Q: The target is the ArnR1-like winged helix-turn-helix domain-containing protein.

Target sequence: MGDRREKLEIIKDILEAIRAKGGTIKPTHLLYKSNLSHDSMKRYVSELMEKGMVEEQEQKRSKKYIITDQGLKFLTQYQQIREFTDSFGF

Starting minibinder: DNYEKWSVRELAENLLFVTDLLAEAKNDIEADPNDRFAHHMFRVNHREIVKLLRVLGRKAGSARAEAQVYIDDPNPDPEALKAFLRRVLAQ

The two are predicted to dock like this:
């Protein structure tokens, strides 16, 4: 099994890291907090942007990732699923 | 990650991504030279860039000489590197 995480948990961790920083995060800080490889973070963030859950904003010479309302909705729904499974001891 | 199996396009696109991360770390170091986190992330991102450039240079012979310039540069200019990578992608 190693240290791999399920895709949904990885997505939740990325969105939660952004939310915990007040809704925006520097990309290198996200790389550190997510503990993902460069390629994995690039792929997940690209998918999240395609799905409208994360946006990218350029400020000065750097980029920031921003969680959207859709991303916040995912976190709420993820928590509901987790509470459901926890209620059965999963 | 076995970058040897990646296309030149995939390598260059990933390099553009990591170069932006390097640029962010450089900006943080400029703002605060004692920012230990920024120095750490510079090293992490620089190491990844060198790794990807070595593979790119082996797979794209026309880019090999210029890739080697950046491999040998301990503190590459992110805008110059991105300009190089965009030229690679335009081919």
């Amino acid at each position: 099994m190693g240290d791999r995480r399920e895709k949904l948990e990885i997505i939740k961790d990325i969105l939660e890291a952004i939310r915990a920083k007040g809704g925006t995060i520097k990309p290198t800080h996200l790389l550190y907090k997510s503990n993902l490889s460069h390629d994995s973070m690039k792929r997940y963030v690209s998918e999240l942007m395609e799905k409208g859950m994360v946006e990218e904003q350029e400020q000065k010479r750097s980029k920031k990732y921003i969680i959207t309302d859709q991303g916040l909705k995912f976190l709420t729904q993820y928590q509901q699923i987790r509470e459901f499974t926890d209620s059965f001891g999963f | 990650d076995n970058y040897e199996k990646w296309s030149v396009r995939e390598l260059a696109e990933n390099l553009l991504f990591v170069t932006d991360l390097l640029a962010e770390a450089k900006n943080d170091i400029e703002a605060d030279p004692n920012d230990r986190f920024a120095h750490h992330m510079f090293r992490v991102n620089h190491r990844e860039i060198v790794k990807l450039l070595r593979v790119l240079g082996r797979k794209a012979g026309s880019a090999r000489a210029e890739a080697q310039v950046y491999i040998d540069d301990p503190n590459p200019d992110p805008e110059a590197l991105k300009a190089f990578l965009r030229r690679v992608l335009a081919q």

Every structure and effect here comes from comparing computed models of the interface, with nothing measured.

Does the binder mutation F17->V reduce affinity for the target?

A: Yes, predicted affinity falls sharply. In the starting design, F17 sits in the binder's first helix and rests against the target's M41 and K42. With valine, the binder cannot be placed reliably on the target. A short, branched side chain probably cannot span the surface that the ring covers.

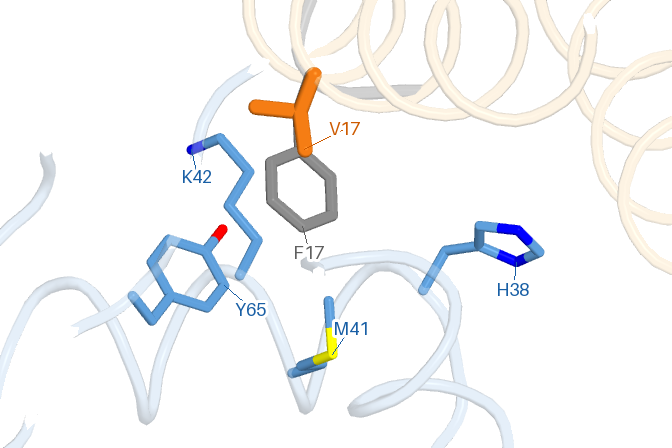
F17->V is overlaid on the earlier design's pose, with the old side chain gray, the new one orange, and target H38, M41, K42 and Y65 blue. These views use one predicted model apiece and draw its polar contacts as dashes; some don't hold up in repeat predictions, and the text doesn't count them.

Q: In which direction does F17->Y push binding?

A: Steeply downward, in the prediction. Tyrosine keeps an aromatic ring and still meets target K42, but it trades the contact with M41 for one with H38. The added hydroxyl may be unwelcome beside the nonpolar methionine, shifting the ring away.

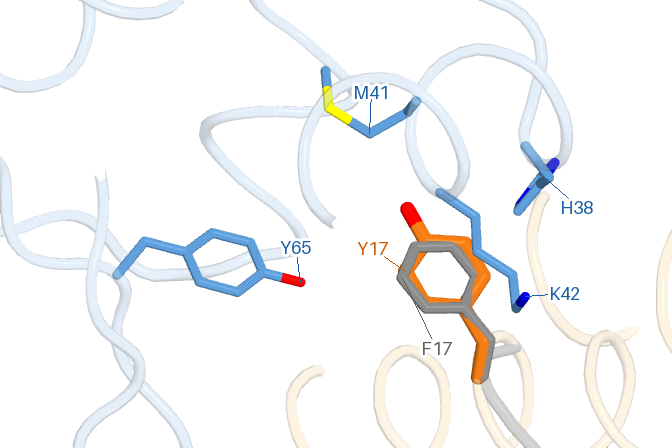
F17->Y is shown with target H38, M41, K42 and Y65.

Q: How does the E24->D mutant fare compared with the running best?

A: It is predicted to fare worse. E24, in the first helix, lies against target K26 and T28 and hydrogen-bonds to both the backbone and the side chain of T28. Aspartate keeps the packing and the backbone bond but loses the side-chain bond, plausibly because it is a carbon shorter. New hydrogen bonds elsewhere, from binder D28 to target H29 and binder N45 to target T28, do not appear to compensate.

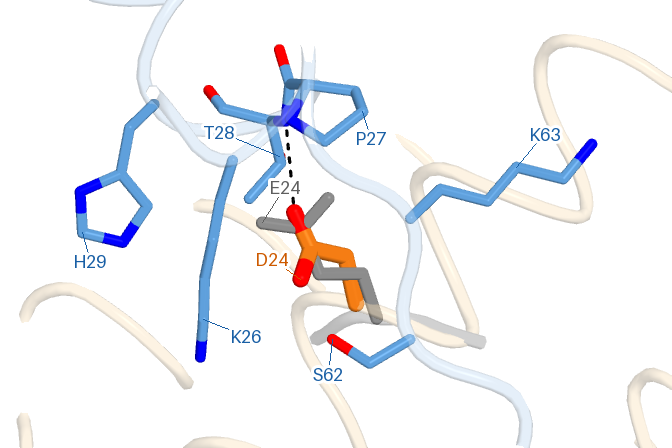
E24->D is shown with nearby target residues, including K26, P27, T28 and H29.

Q: Does D1->S reduce the binder's affinity?

A: No, it raises predicted affinity. D1, in the loop at the binder's N-terminus, holds a negative charge close to the target's equally negative D39. Serine removes that likely repulsion and forms a hydrogen bond with D39, though this mutant alone cannot separate the two effects. D1->S is carried forward in the new running best.

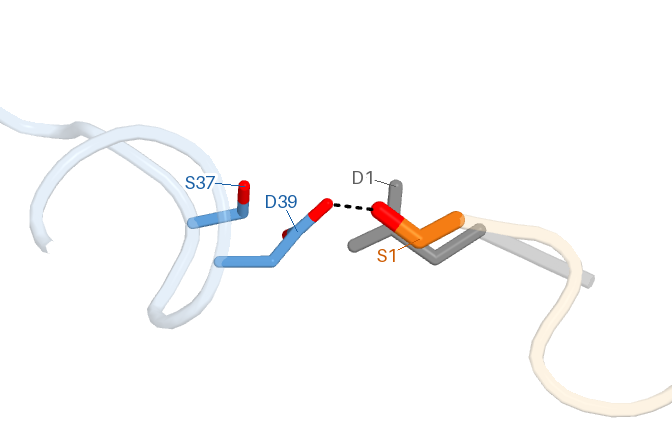
D1->S is shown beside target S37 and D39.

Q: With S1 in place, which way does F17->Y push binding?

A: Downward again, though the modelled loss is less severe than before. The tyrosine once more lies against target H38 and K42 and gives up M41. The change at the N-terminus evidently does not repair that local mismatch.

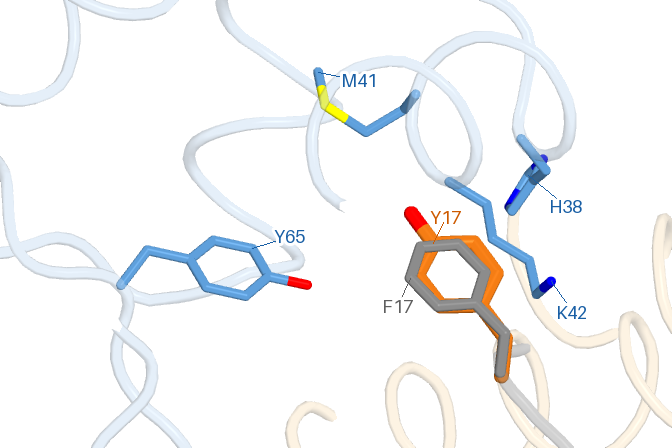
F17->Y appears among target H38, M41, K42 and Y65.

Q: How does the F17->Q mutant compare with the running best?

A: It fares far worse in the models, which yield no dependable bound arrangement. Glutamine is fairly long, but its flexible, polar side chain is probably a poor substitute for a flat, nonpolar ring against target M41 and the hydrocarbon stem of K42.

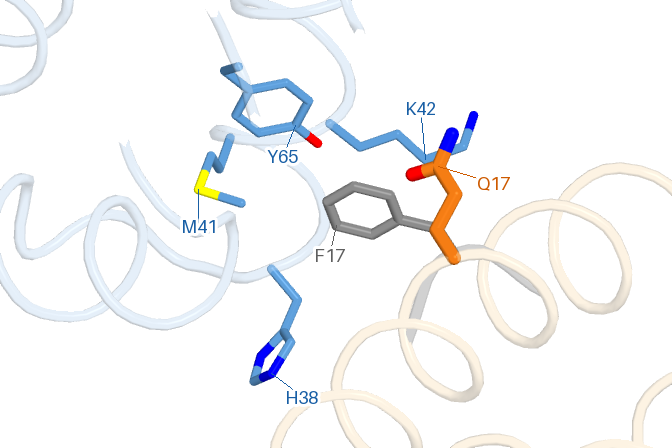
F17->Q is overlaid on the earlier design's pose near target H38, M41, K42 and Y65.

Q: Does F37->T lower affinity for the target?

A: Yes, it is predicted to. F37, in the binder's second helix, lies against target H29 and Y32, both ring-bearing partners suited to phenylalanine. The smaller threonine retains only Y32. Neighboring contacts rearrange too: binder H40 picks up target Y32, but target T28 loses its side-chain hydrogen bond to binder E24 and its contact with binder M41. The ring may therefore help seat this whole region.

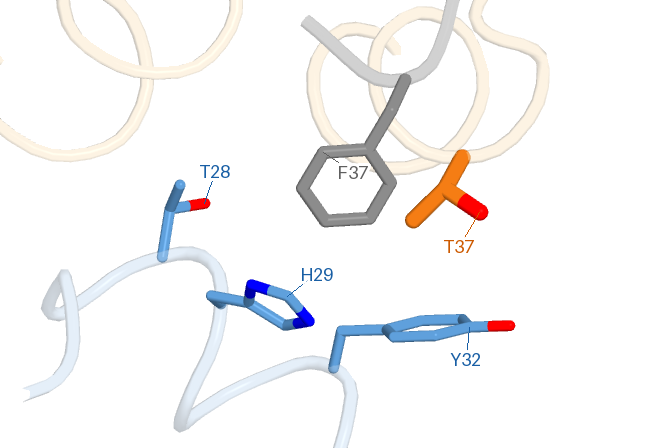
F37->T is shown with target T28, H29 and Y32.

Q: In which direction does F17->K move binding?

A: Far downward, by prediction, and the binder finds no convincing position on the target. Lysine removes the ring that covers target M41 and would bring a positive charge near target K42. Either could hurt, but there are no trustworthy new contacts to tell them apart.

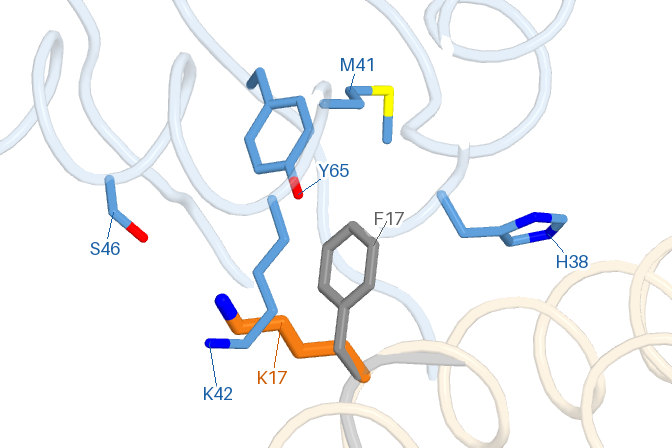
F17->K is overlaid on the earlier design's pose near target H38, M41, K42, S46 and Y65.

Q: How does the N14->L mutant fare against the target?

A: It is predicted to fare better than the running best. N14, about a helical turn from binder F17, only grazes target D39 and K42. Leucine settles against both and also reaches H38. Although these target residues are polar or charged, their carbon atoms offer packing surface, which leucine seems to use better than asparagine does. N14->L joins D1->S in the running best.

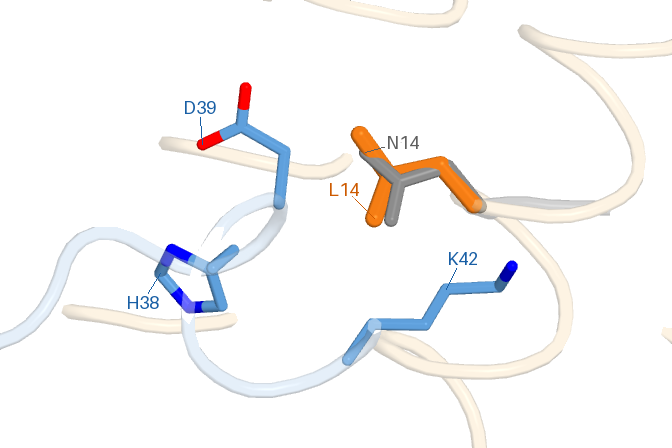
N14->L is shown with target H38, D39 and K42.

Q: Does E13->L reduce affinity?

A: Yes, computed affinity drops. At this first-helix position, glutamate and leucine alike merely brush target K42, and the mutant even gains a hydrogen bond from the backbone of binder L21 to target T28. The contacts do not explain the loss. One possibility is that glutamate offers a longer-range attraction to the lysine.

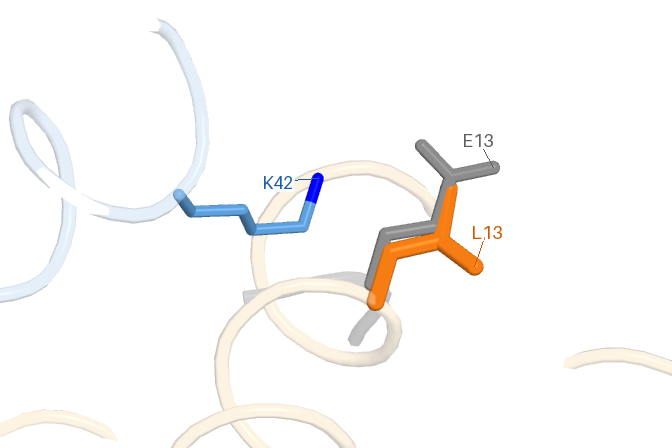
E13->L is shown beside target K42.

Q: Which way does L14->W push binding?

A: Strongly downward, according to the prediction. Leucine fits against target H38, D39 and K42, whereas the tryptophan mutant has no reliable placement. The large double ring probably crowds the site, which suggests that a nonpolar side chain helps here only if its size fits.

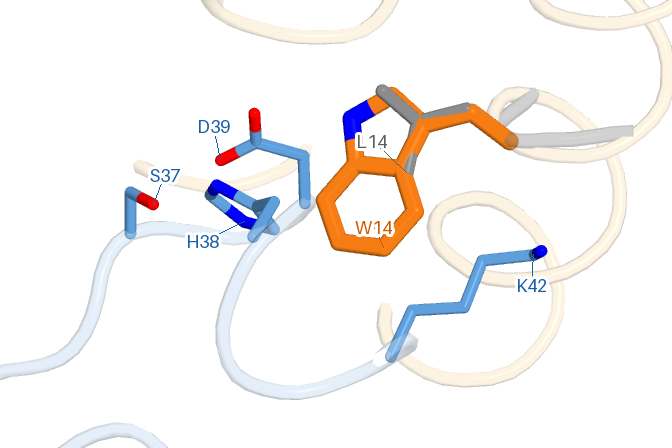
L14->W is overlaid on the earlier design's pose near target S37, H38, D39 and K42.

Q: How does L21->T fare next to the running best?

A: Far worse, as modelled. L21, in the first helix, presses against target P27 and T28. Threonine touches the same residues, so the identity of the partners does not account for the drop. Being shorter and more polar, it may fill the space less snugly or bury a hydroxyl without a good partner.

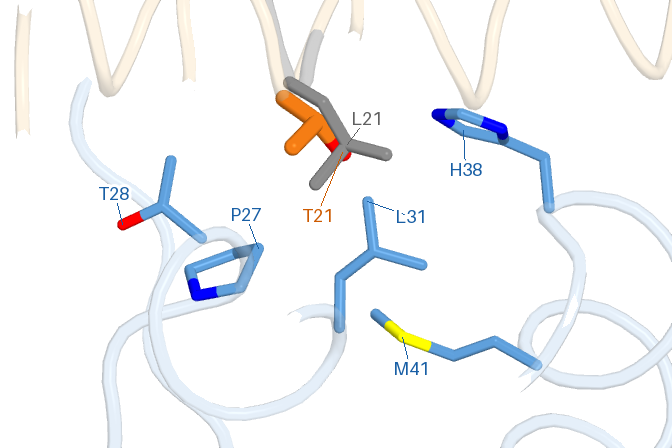
L21->T is shown with target P27, T28, L31, H38 and M41.

Q: Does N27->V weaken binding to the target?

A: No, it leaves predicted binding about as it is. In the running best, N27 of the first helix makes only glancing contact with R61, in a target loop. Valine sits more fully against that arginine, but contact with a long, probably mobile side chain may be worth little. The running best keeps N27.

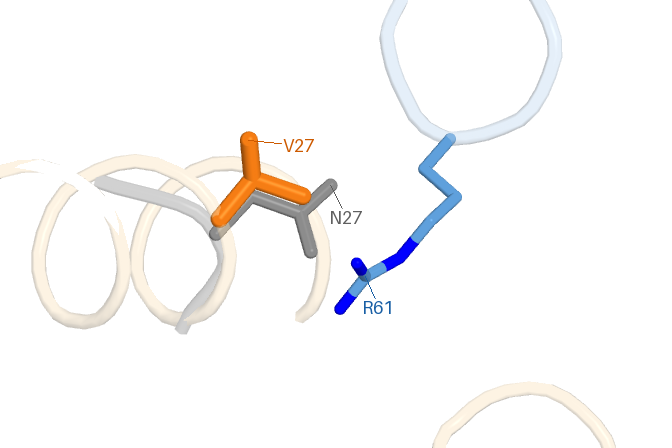
N27->V is shown beside target R61.

Q: In which direction does F17->L push binding?

A: Sharply downward in the models, with no well-defined complex. Leucine is nonpolar and often a mild replacement for phenylalanine, so greasiness alone seems insufficient here. The surface formed by target M41 and K42 appears to need the ring's reach and flat shape.

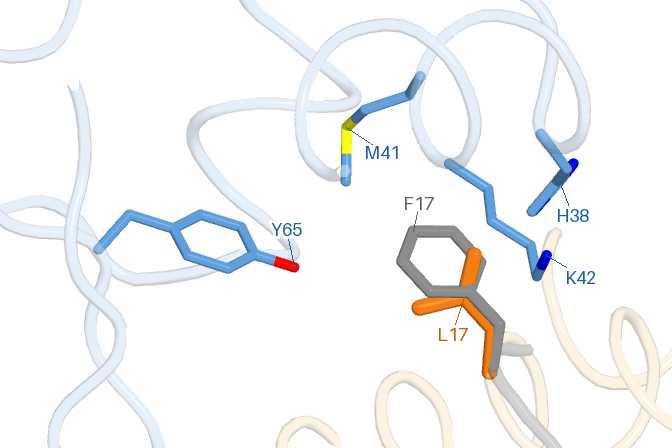
F17->L is overlaid on the earlier design's pose near target H38, M41, K42 and Y65.

Q: How does the F17->D mutant fare by comparison with the running best?

A: It is predicted to fare far worse. Aspartate touches target K42 and forms a salt bridge with it, and binder Y3 gains a contact with target D39. However, position 17 loses target M41, and binder L14 loses target H38. A salt bridge, probably weakened by surrounding water, seems a poor exchange for that packing.

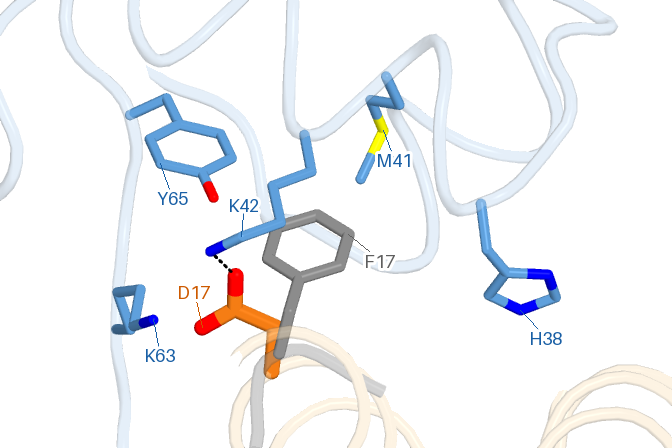
F17->D is shown with target H38, M41, K42, K63 and Y65.

Q: Does F37->K reduce the binder's affinity?

A: Yes, the expected reduction is large. Where phenylalanine meets target H29 and Y32, lysine makes no lasting contact with the target. As with threonine, target T28 also loses its side-chain hydrogen bond to binder E24 and its packing with binder M41. Threonine at least holds on to Y32, which may be why it costs less.

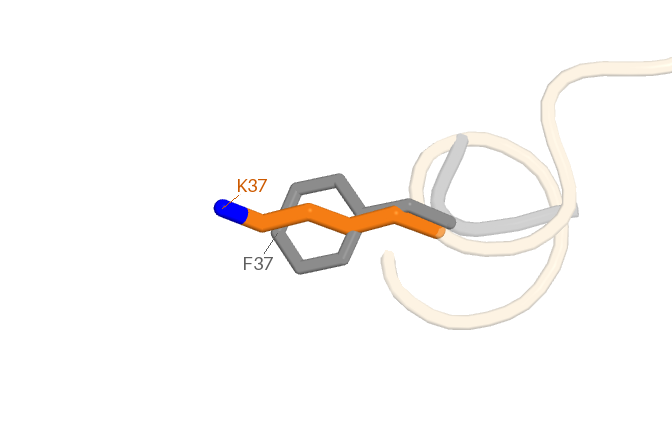
F37->K is shown with the old binder overlaid on the new pose and no target residue near enough to draw.

Q: Which way does S1->A push binding?

A: Nowhere much; predicted binding stays about level. Alanine gives up the hydrogen bond to target D39 and only skims that residue. This suggests that the earlier gain from D1->S comes mainly from removing the negative charge, with the bond adding little. S1 stays in the running best.

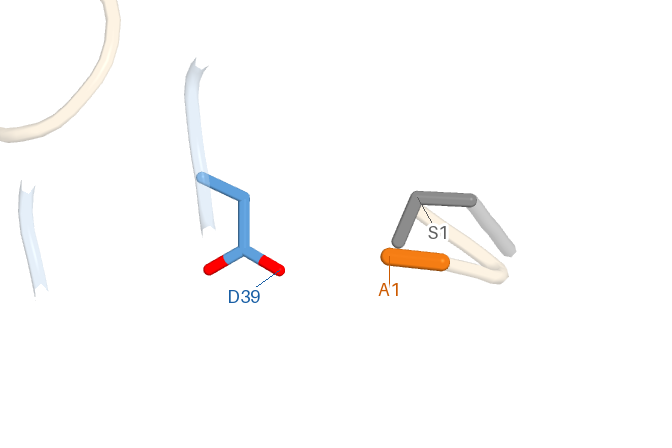
S1->A is shown beside target D39.

Q: Which design is best overall?

A: The one carrying D1->S and N14->L. It is predicted to bind far better than the starting design, and its interface is modelled with confidence.

Final sequence: SNYEKWSVRELAELLLFVTDLLAEAKNDIEADPNDRFAHHMFRVNHREIVKLLRVLGRKAGSARAEAQVYIDDPNPDPEALKAFLRRVLAQ

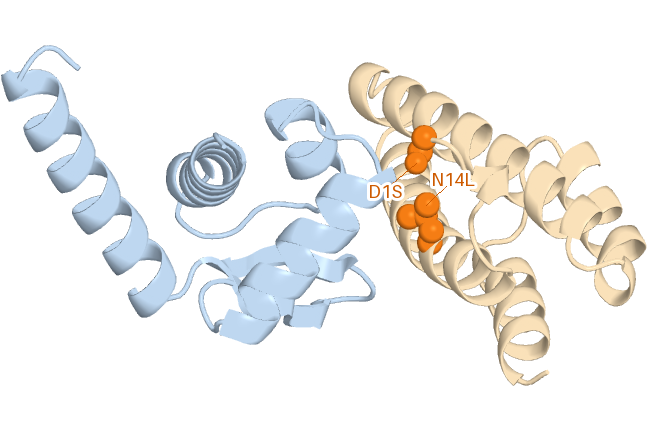
The whole final complex has the target in pale blue, the binder in pale orange, and the side chains changed by D1->S and N14->L as orange spheres.

Q: What does this target want from a binder?

A: The predictions favor closely fitted nonpolar side chains along the binder's first helix: leucine at 14 against target H38, D39 and K42, phenylalanine at 17 against M41 and K42, and leucine at 21 against P27 and T28. On the second helix, they favor phenylalanine at 37 against target H29 and Y32. They also prefer glutamate at 24, long enough to bond with both backbone and side chain of target T28, and a small, uncharged residue at 1, near target D39. Binder E13 is better kept than changed to leucine, while position 27 accepts asparagine or valine.

The modelled interface also includes salt bridges from binder D20 and D28 to target K63 and K26, respectively. Binder V18, N45 and E48 meet target H38, binder W6 meets D39, and binder M41 meets T28, L31 and Y32. No mutant tests these positions, so their importance is uncertain.

The predictions disfavor a negative charge at position 1, tryptophan's bulk at 14, shorter side chains at 21 or 24, and loss of the ring at 37. They disfavor every replacement tried for F17, even close relatives and one that adds a salt bridge.